User: The target is thiamine diphosphokinase from Bacteroides heparinolyticus.

Target sequence: METNDGGGGQMTVKNIHNKAEAVVLANGEYPAHPLPSEVLAKAPYVVCCDGAADEYIRRGNIPDAIIGDGDSLSKENMLRYGHLLHRINDQETNDQTKAVNFLLAQGKQRIAILGATGKREDHTLG

Starting binder: DIYIYRYPPSKKIKFFIIKLKFSKKISKKDILKILNKALKFIKKFFKKKKENAEIIIFINIKNKQ

Co-folded model of the target and the binder:
Amino acid sequence: METNDGGGGQMTVKNIHNKAEAVVLANGEYPAHPLPSEVLAKAPYVVCCDGAADEYIRRGNIPDAIIGDGDSLSKENMLRYGHLLHRINDQETNDQTKAVNFLLAQGKQRIAILGATGKREDHTLG
Amino acid sequence: DIYIYRYPPSKKIKFFIIKLKFSKKISKKDILKILNKALKFIKKFFKKKKENAEIIIFINIKNKQ
Repeated sequence: METNDGGGGQMTVKNIHNKAEAVVLANGEYPAHPLPSEVLAKAPYVVCCDGAADEYIRRGNIPDAIIGDGDSLSKENMLRYGHLLHRINDQETNDQTKAVNFLLAQGKQRIAILGATGKREDHTLG
Repeated sequence: DIYIYRYPPSKKIKFFIIKLKFSKKISKKDILKILNKALKFIKKFFKKKKENAEIIIFINIKNKQ
């Protein structure tokens, strides 16, 4: 695995042009920066990890799928949107990885992951 | 290939972009292994810095162009 820390490199508008076919909304801090907020708003397909679905729905949206065990969803959202829940019984991977696998199985080639950090970064992200 | 770009912080929110580019010949299993390693690295990196930062990770699977 190679990393390239450009140190101050800026992403241009052209890099944003390659719109994601699908977005994974993880259960960290909800997107607040204008760039990830726009990516989420324009996404044609949104998969929410676990309890991220509650906040996404509270903001007036409907996810296309939810990945997780359902324990973090409110009872109301479980009743209304539980049919969108996909429980993947793989204890070796986190919900974000499971969501990406779900999208890859659908043939998505451009995927963005948002909300992966922020809230309790000392909690497991996977 | 993994590329990490740092945008200048807005007023109170620091923002990072991570790009993972894969050729189509790589298996899905290998993509997920690399993604899992990248996520663990990011979690460890931001825990160490103890900063409030927002990340977007782009995954792009390309036909050879």

Reply: All structures and binding effects here are computed, not measured, and may be mistaken.

User: In the first trial, does I34V/F46A/E54K improve the binder's affinity?

Reply: No, predicted affinity drops. Binder E54, on strand 3, hydrogen-bonds to the backbone of target A32 and H33. Lysine trades that for a salt bridge with target E29, probably a poor exchange. Helix positions 34 and 46 make no lasting contact either way.

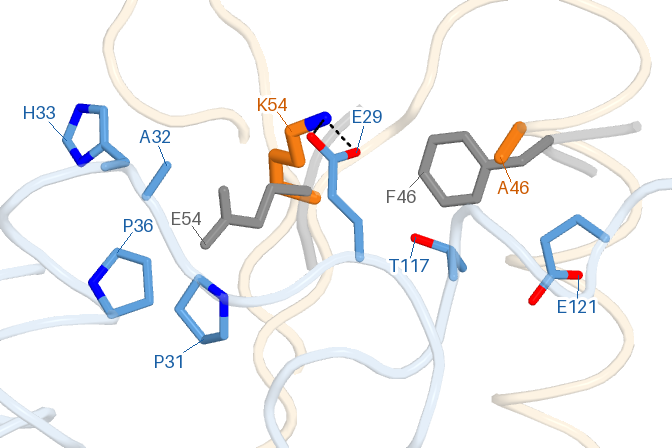
E54K and F46A with target E29, A32, H33 and T117; old side chains are gray, new ones orange and target residues blue. Throughout, dashed lines are the polar contacts of just the one model drawn; the discussion ignores those that don't recur across predictions.

User: Which direction does affinity move with F15V/K28I/I61Q?

Reply: Downward, in the prediction. The smaller valine on strand 2 no longer reaches target L35, and isoleucine at helix position 28 cannot keep lysine's hydrogen bond to the backbone of target L104. Either loss could matter. Binder Q61 preserves the backbone pairing with target Q109.

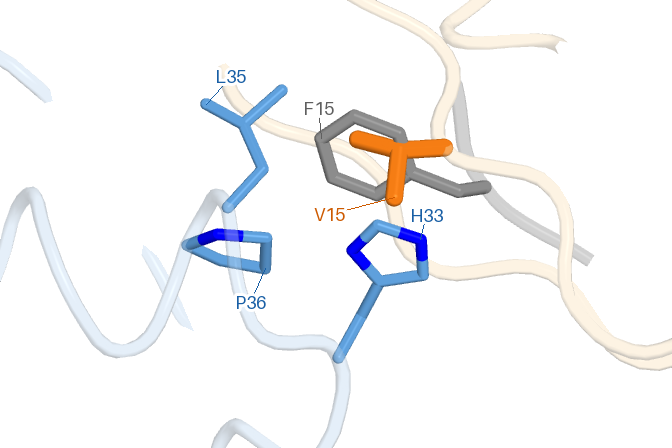
F15V with target H33, L35 and P36.

User: In which direction does Y5E/K19F/L35F push binding?

Reply: Upward, as modelled, making this the running best. On the binder's helix, F35 keeps leucine's contacts with target V100 and I113 and adds Q96 and T97. On strand 2, F19 meets target T12 and I16, where lysine was idle. The added nonpolar surface plausibly outweighs binder Y5's lost contact with target M11.

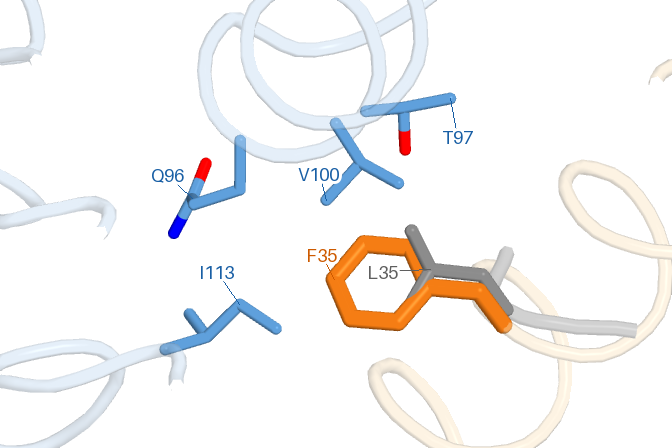
L35F with target Q96, T97, V100 and I113.

User: Is Y3N/E5Y/F35L expected to enhance or reduce affinity?

Reply: It is expected to reduce it. Back as leucine, binder residue 35 touches only target V100. Positions 3 and 5 stay out of contact, which suggests the aromatic ring fills this site better.

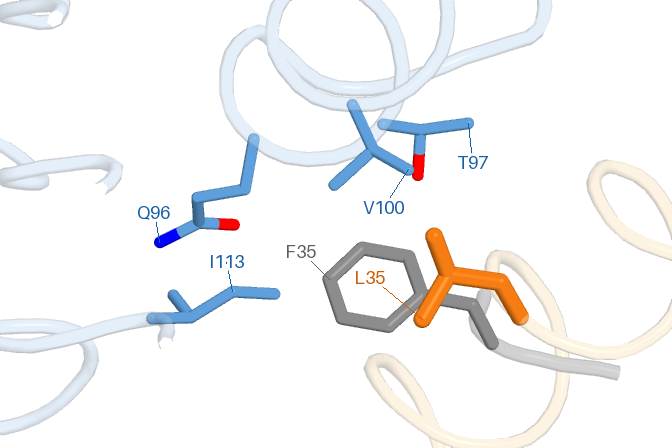
F35L with target Q96, T97, V100 and I113.

User: Does Y3I/I55V/I61M improve affinity?

Reply: No, computed affinity falls. On strand 3, V55 still meets target T117, and M61 keeps its pairing with target Q109. It also reaches target L104, which binder I31 stops touching. These small changes do not clearly explain the drop.

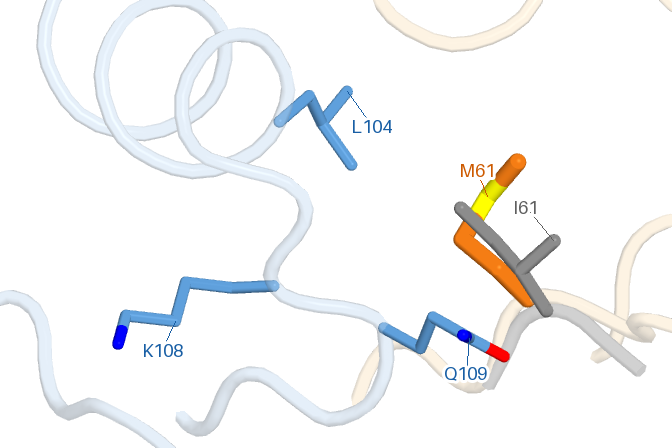
I61M with target L104, K108 and Q109.

User: Which way does affinity move with Y3L/F19L/L32F/I55L?

Reply: Sharply downward, by prediction. Binder L32 nestles against target helix residues T97, V100, N101 and L104. Phenylalanine reaches only target T93 and T97, and binder K28 and I31 lose target L104. The ring may fit poorly here, though the other mutations could contribute.

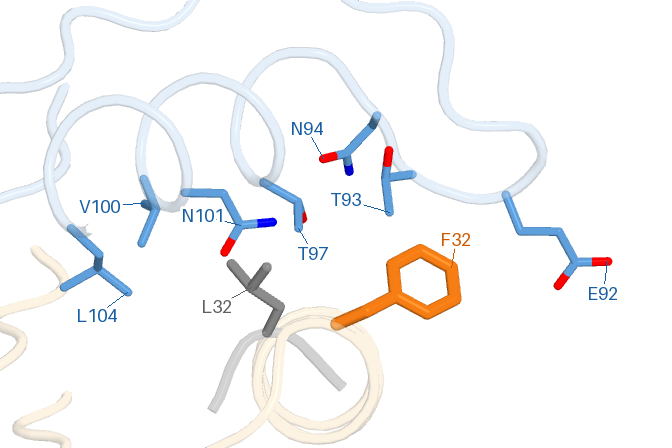
L32F with target T93, T97, V100, N101 and L104.

User: Where does F35H/N36T/I56T push binding?

Reply: Downward, in the model, and the pose shifts. Histidine loses the contacts of binder F35, and T36 loses asparagine's hydrogen bonds to target N94 and T97. On strand 3, T56 leaves target P36 and L114. Polar replacements at 35 and 56 probably suit these greasy surfaces poorly.

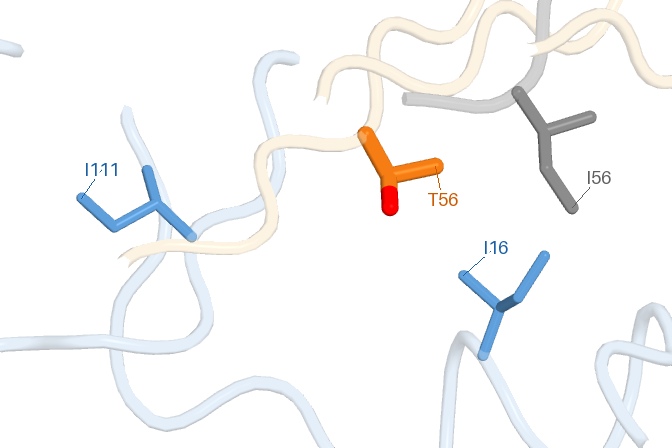
I56T with target I16 and I111, the old binder overlaid on the new pose.

User: Should E5Y/I17M/K43H/E54D enhance or reduce affinity?

Reply: It is predicted to reduce it. Binder D54 keeps glutamate's hydrogen bonds, Y5 gains target V13, and H43 bonds to the backbone of target A116. But methionine at strand position 17 loses target V13 and I16, which, with losses at binder F15 and I55, may outweigh those gains.

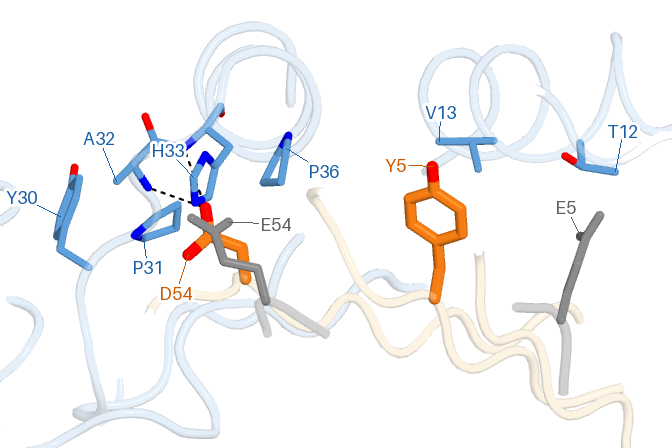
E54D and E5Y with target V13, P31, A32 and H33.

User: Does I31Q/F35M/I59S improve affinity?

Reply: No, predicted affinity plunges, and no reliable pose emerges. In the running best, binder I31 touches target L104, while F35 and I59 share target V100 and I113. Losing the ring and making its partners polar likely dismantles this hydrophobic cluster.

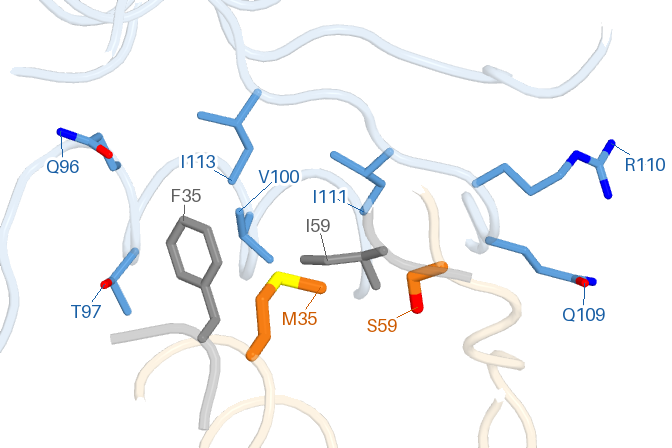
I59S and F35M with target V100, I111 and I113.

User: Which direction does affinity take with K24R/K28R/K43Q/A53M?

Reply: It stays about put in the prediction, so the running best stands. Binder R28 keeps lysine's hydrogen bond to target N101. Binder Q43 gains one to the backbone of target A116, while M53 loses alanine's to target T117, perhaps an even trade.

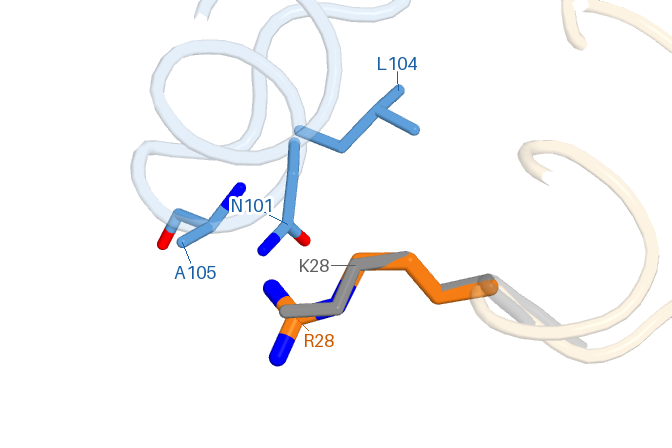
K28R with target N101, L104 and A105.

User: In which direction does F15L/I17V/K21I/I56L push binding?

Reply: Upward, as computed, and this becomes the running best. Binder L56 adds target I16 to P36 and L114, while L15 lies against target H33, L35 and P36. Binder V17 retains target V13, and I21 stays out of contact. A closer nonpolar fit seems likely, though no single mutation can take the credit.

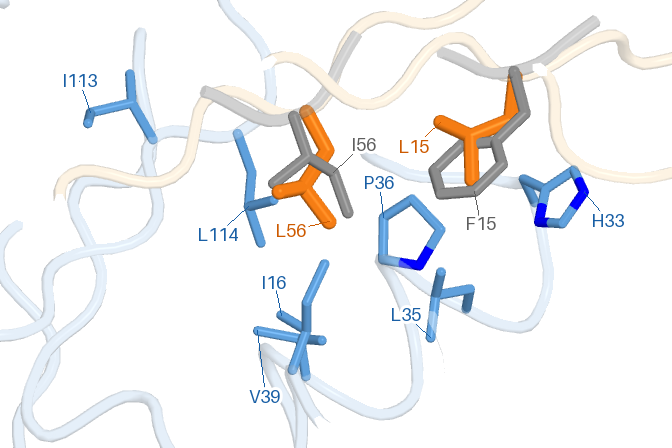
I56L and F15L with target I16, H33, L35, P36 and L114.

User: Is V17P/N36H/I59D expected to be enhancing or reducing?

Reply: Strongly reducing is the expectation, with no trustworthy pose. Aspartate puts a charge where binder I59 met target V100 and I113, and proline may disrupt strand 2. Histidine also replaces the asparagine that bonded to target N94 and T97.

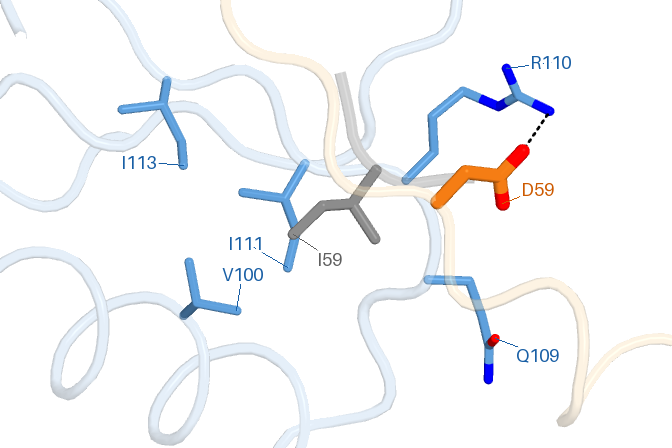
I59D with target V100, I111 and I113.

User: Does L15P/L32G/F35Y/K47R improve affinity?

Reply: No, modelled affinity falls steeply. Binder Y35 keeps the ring's contacts and adds a hydrogen bond to target Q96. The likelier trouble is proline losing target H33, L35 and P36, and glycine only grazing the target helix that leucine covered.

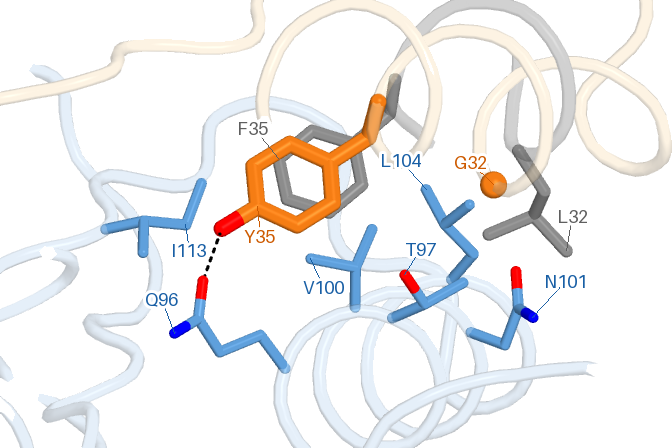
F35Y and L32G with target Q96, T97, V100 and L104.

User: Which way does affinity move with D1Q/K12M/N60I?

Reply: Essentially nowhere, by prediction, so these are not kept. Binder positions 1 and 12 stay off the target. On strand 3, I60 rests against target R110, which asparagine only brushed, but contacts with target V13 are lost elsewhere.

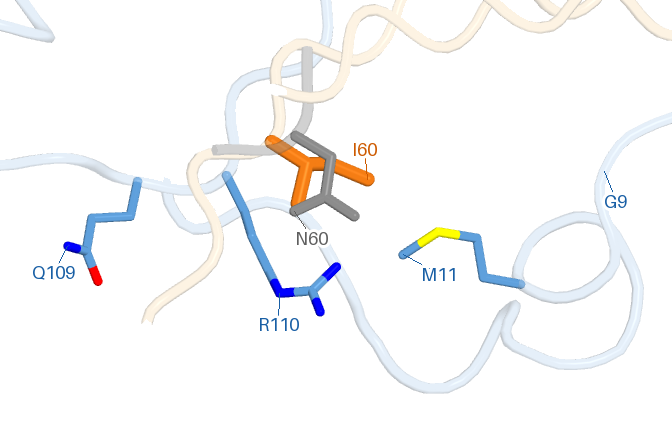
N60I with target M11, Q109 and R110.

User: Where does Y3E/K12M/F16Y push binding?

Reply: Predicted binding holds about level, leaving the running best unchanged. None of these binder positions has a lasting target contact before or after, which probably explains the tolerance.

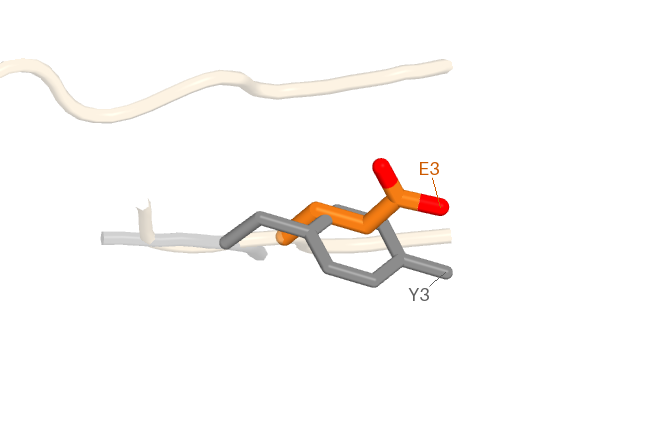
Y3E, with no target residue near enough to draw.

User: Should I13A/K24R/K50I/I57L enhance or reduce affinity?

Reply: A large reduction is expected, with a different pose. Alanine in the binder's loop loses target A32 and H33. Binder L57 still touches target I113 but lacks isoleucine's backbone bond to it. Isoleucine favors strands more than leucine does, which may matter, though the new pose obscures the cause.

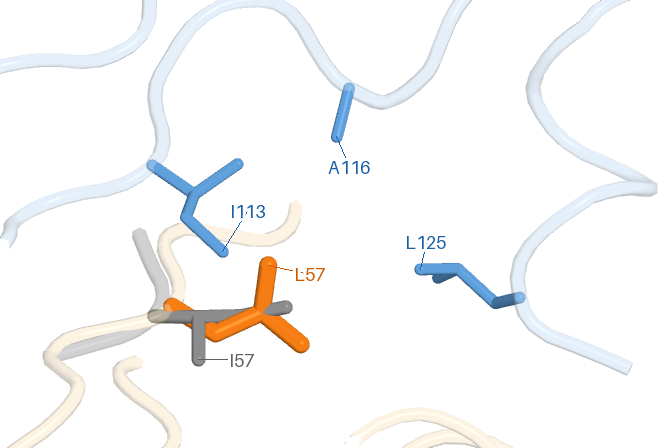
I57L with target I113, A116 and L125.

User: Does K14R/L32Q/K43Y/K47L improve affinity?

Reply: No, computed affinity drops greatly, and the binder docks differently. Polar Q32 loses leucine's hold on the target helix, and Y43 loses lysine's hydrogen bond to target A116. Position 32 is the stronger suspect, since 43 accepted glutamine in an earlier trial.

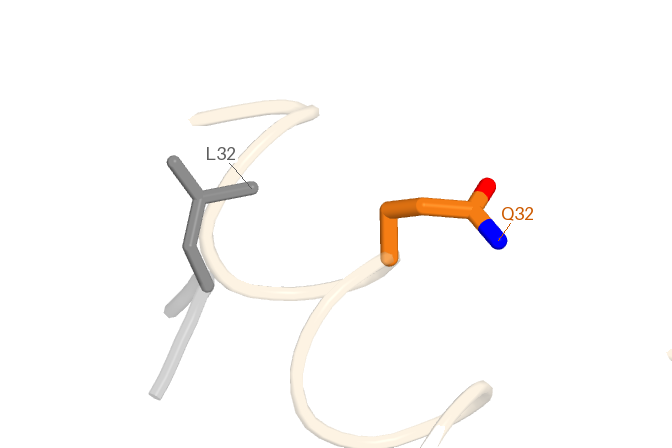
L32Q, with the old binder overlaid on the new pose and no target residue near enough to draw.

User: Which direction does affinity move with L32E/L39V/F58P/Q65E?

Reply: Far downward, in the prediction, with no dependable pose. Binder F58 spans target M11, I16, K19, A20 and R110 through A112. Proline removes that ring and probably distorts strand 3, while glutamate brings charge to the largely nonpolar site of binder L32.

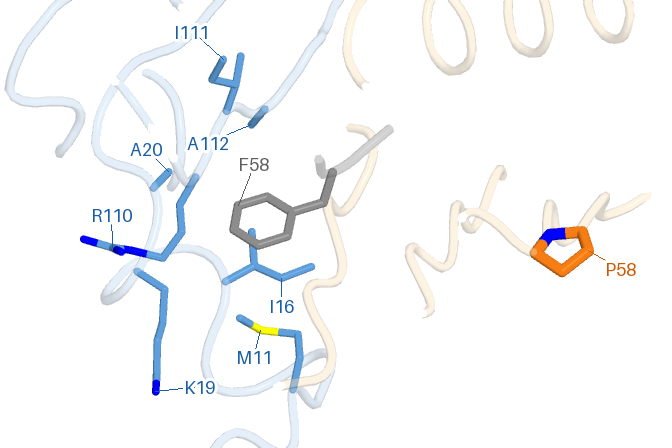
F58P with target M11, I16, A20 and A112, the variant overlaid on the earlier pose.

User: In which direction does I31V/E54R/L56K/K62E push binding?

Reply: Steeply downward, as modelled, and the pose cannot be placed with confidence. Arginine cannot accept the backbone hydrogen bonds that binder E54 takes from target A32 and H33. Lysine puts a charge where binder L56 met target I16, P36 and L114. Both plausibly hurt.

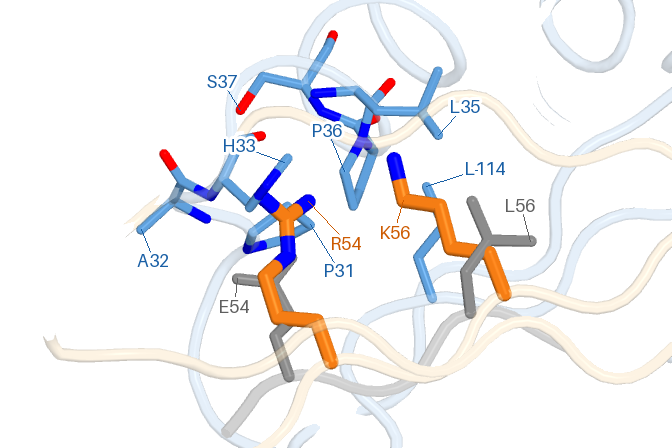
E54R and L56K with target A32, H33, P36 and L114, the variant overlaid on the earlier pose.

User: Which design is best overall, and what does this target want?

Reply: The best carries Y5E/K19F/L35F and F15L/I17V/K21I/I56L. It is predicted to bind far better than the start, with a confidently modelled interface.

Final binder: DIYIERYPPSKKIKLFVIFLIFSKKISKKDILKIFNKALKFIKKFFKKKKENAEILIFINIKNKQ

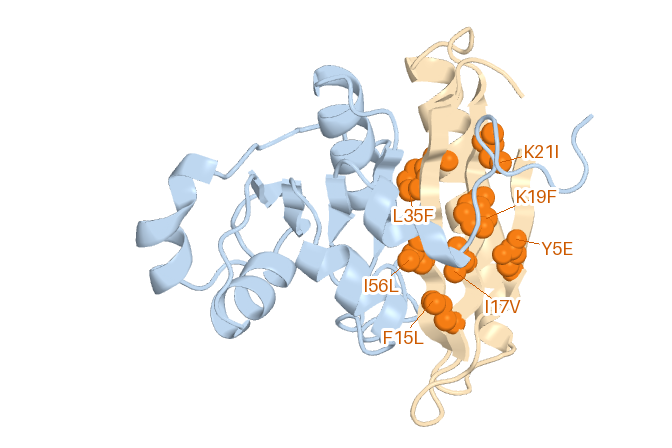
The final complex, with the target pale blue, the binder pale orange and side chains that differ from the start as orange spheres.

The predictions favor a binder strand whose I57, I59 and I61 pair through the backbone with target I113, I111 and Q109. Around it they favor nonpolar side chains: binder L32, F35 and I59 around target V100, L15 and L56 at target P36, and F19 and F58 at target I16. Polar support comes from an acidic binder residue 54 at the backbone of target A32 and H33, and from binder N36 at target N94 and T97.

Because the mutations came in groups, individual roles remain inferences. Still, the predictions argue against proline in the strands, polar residues at binder 32, 56 or 59, a positive charge at 54, a smaller side chain at 35, and either glycine or a bulky ring at 32. Binder positions off the interface, such as 1, 12 and 16, appear tolerant but show no predicted gain.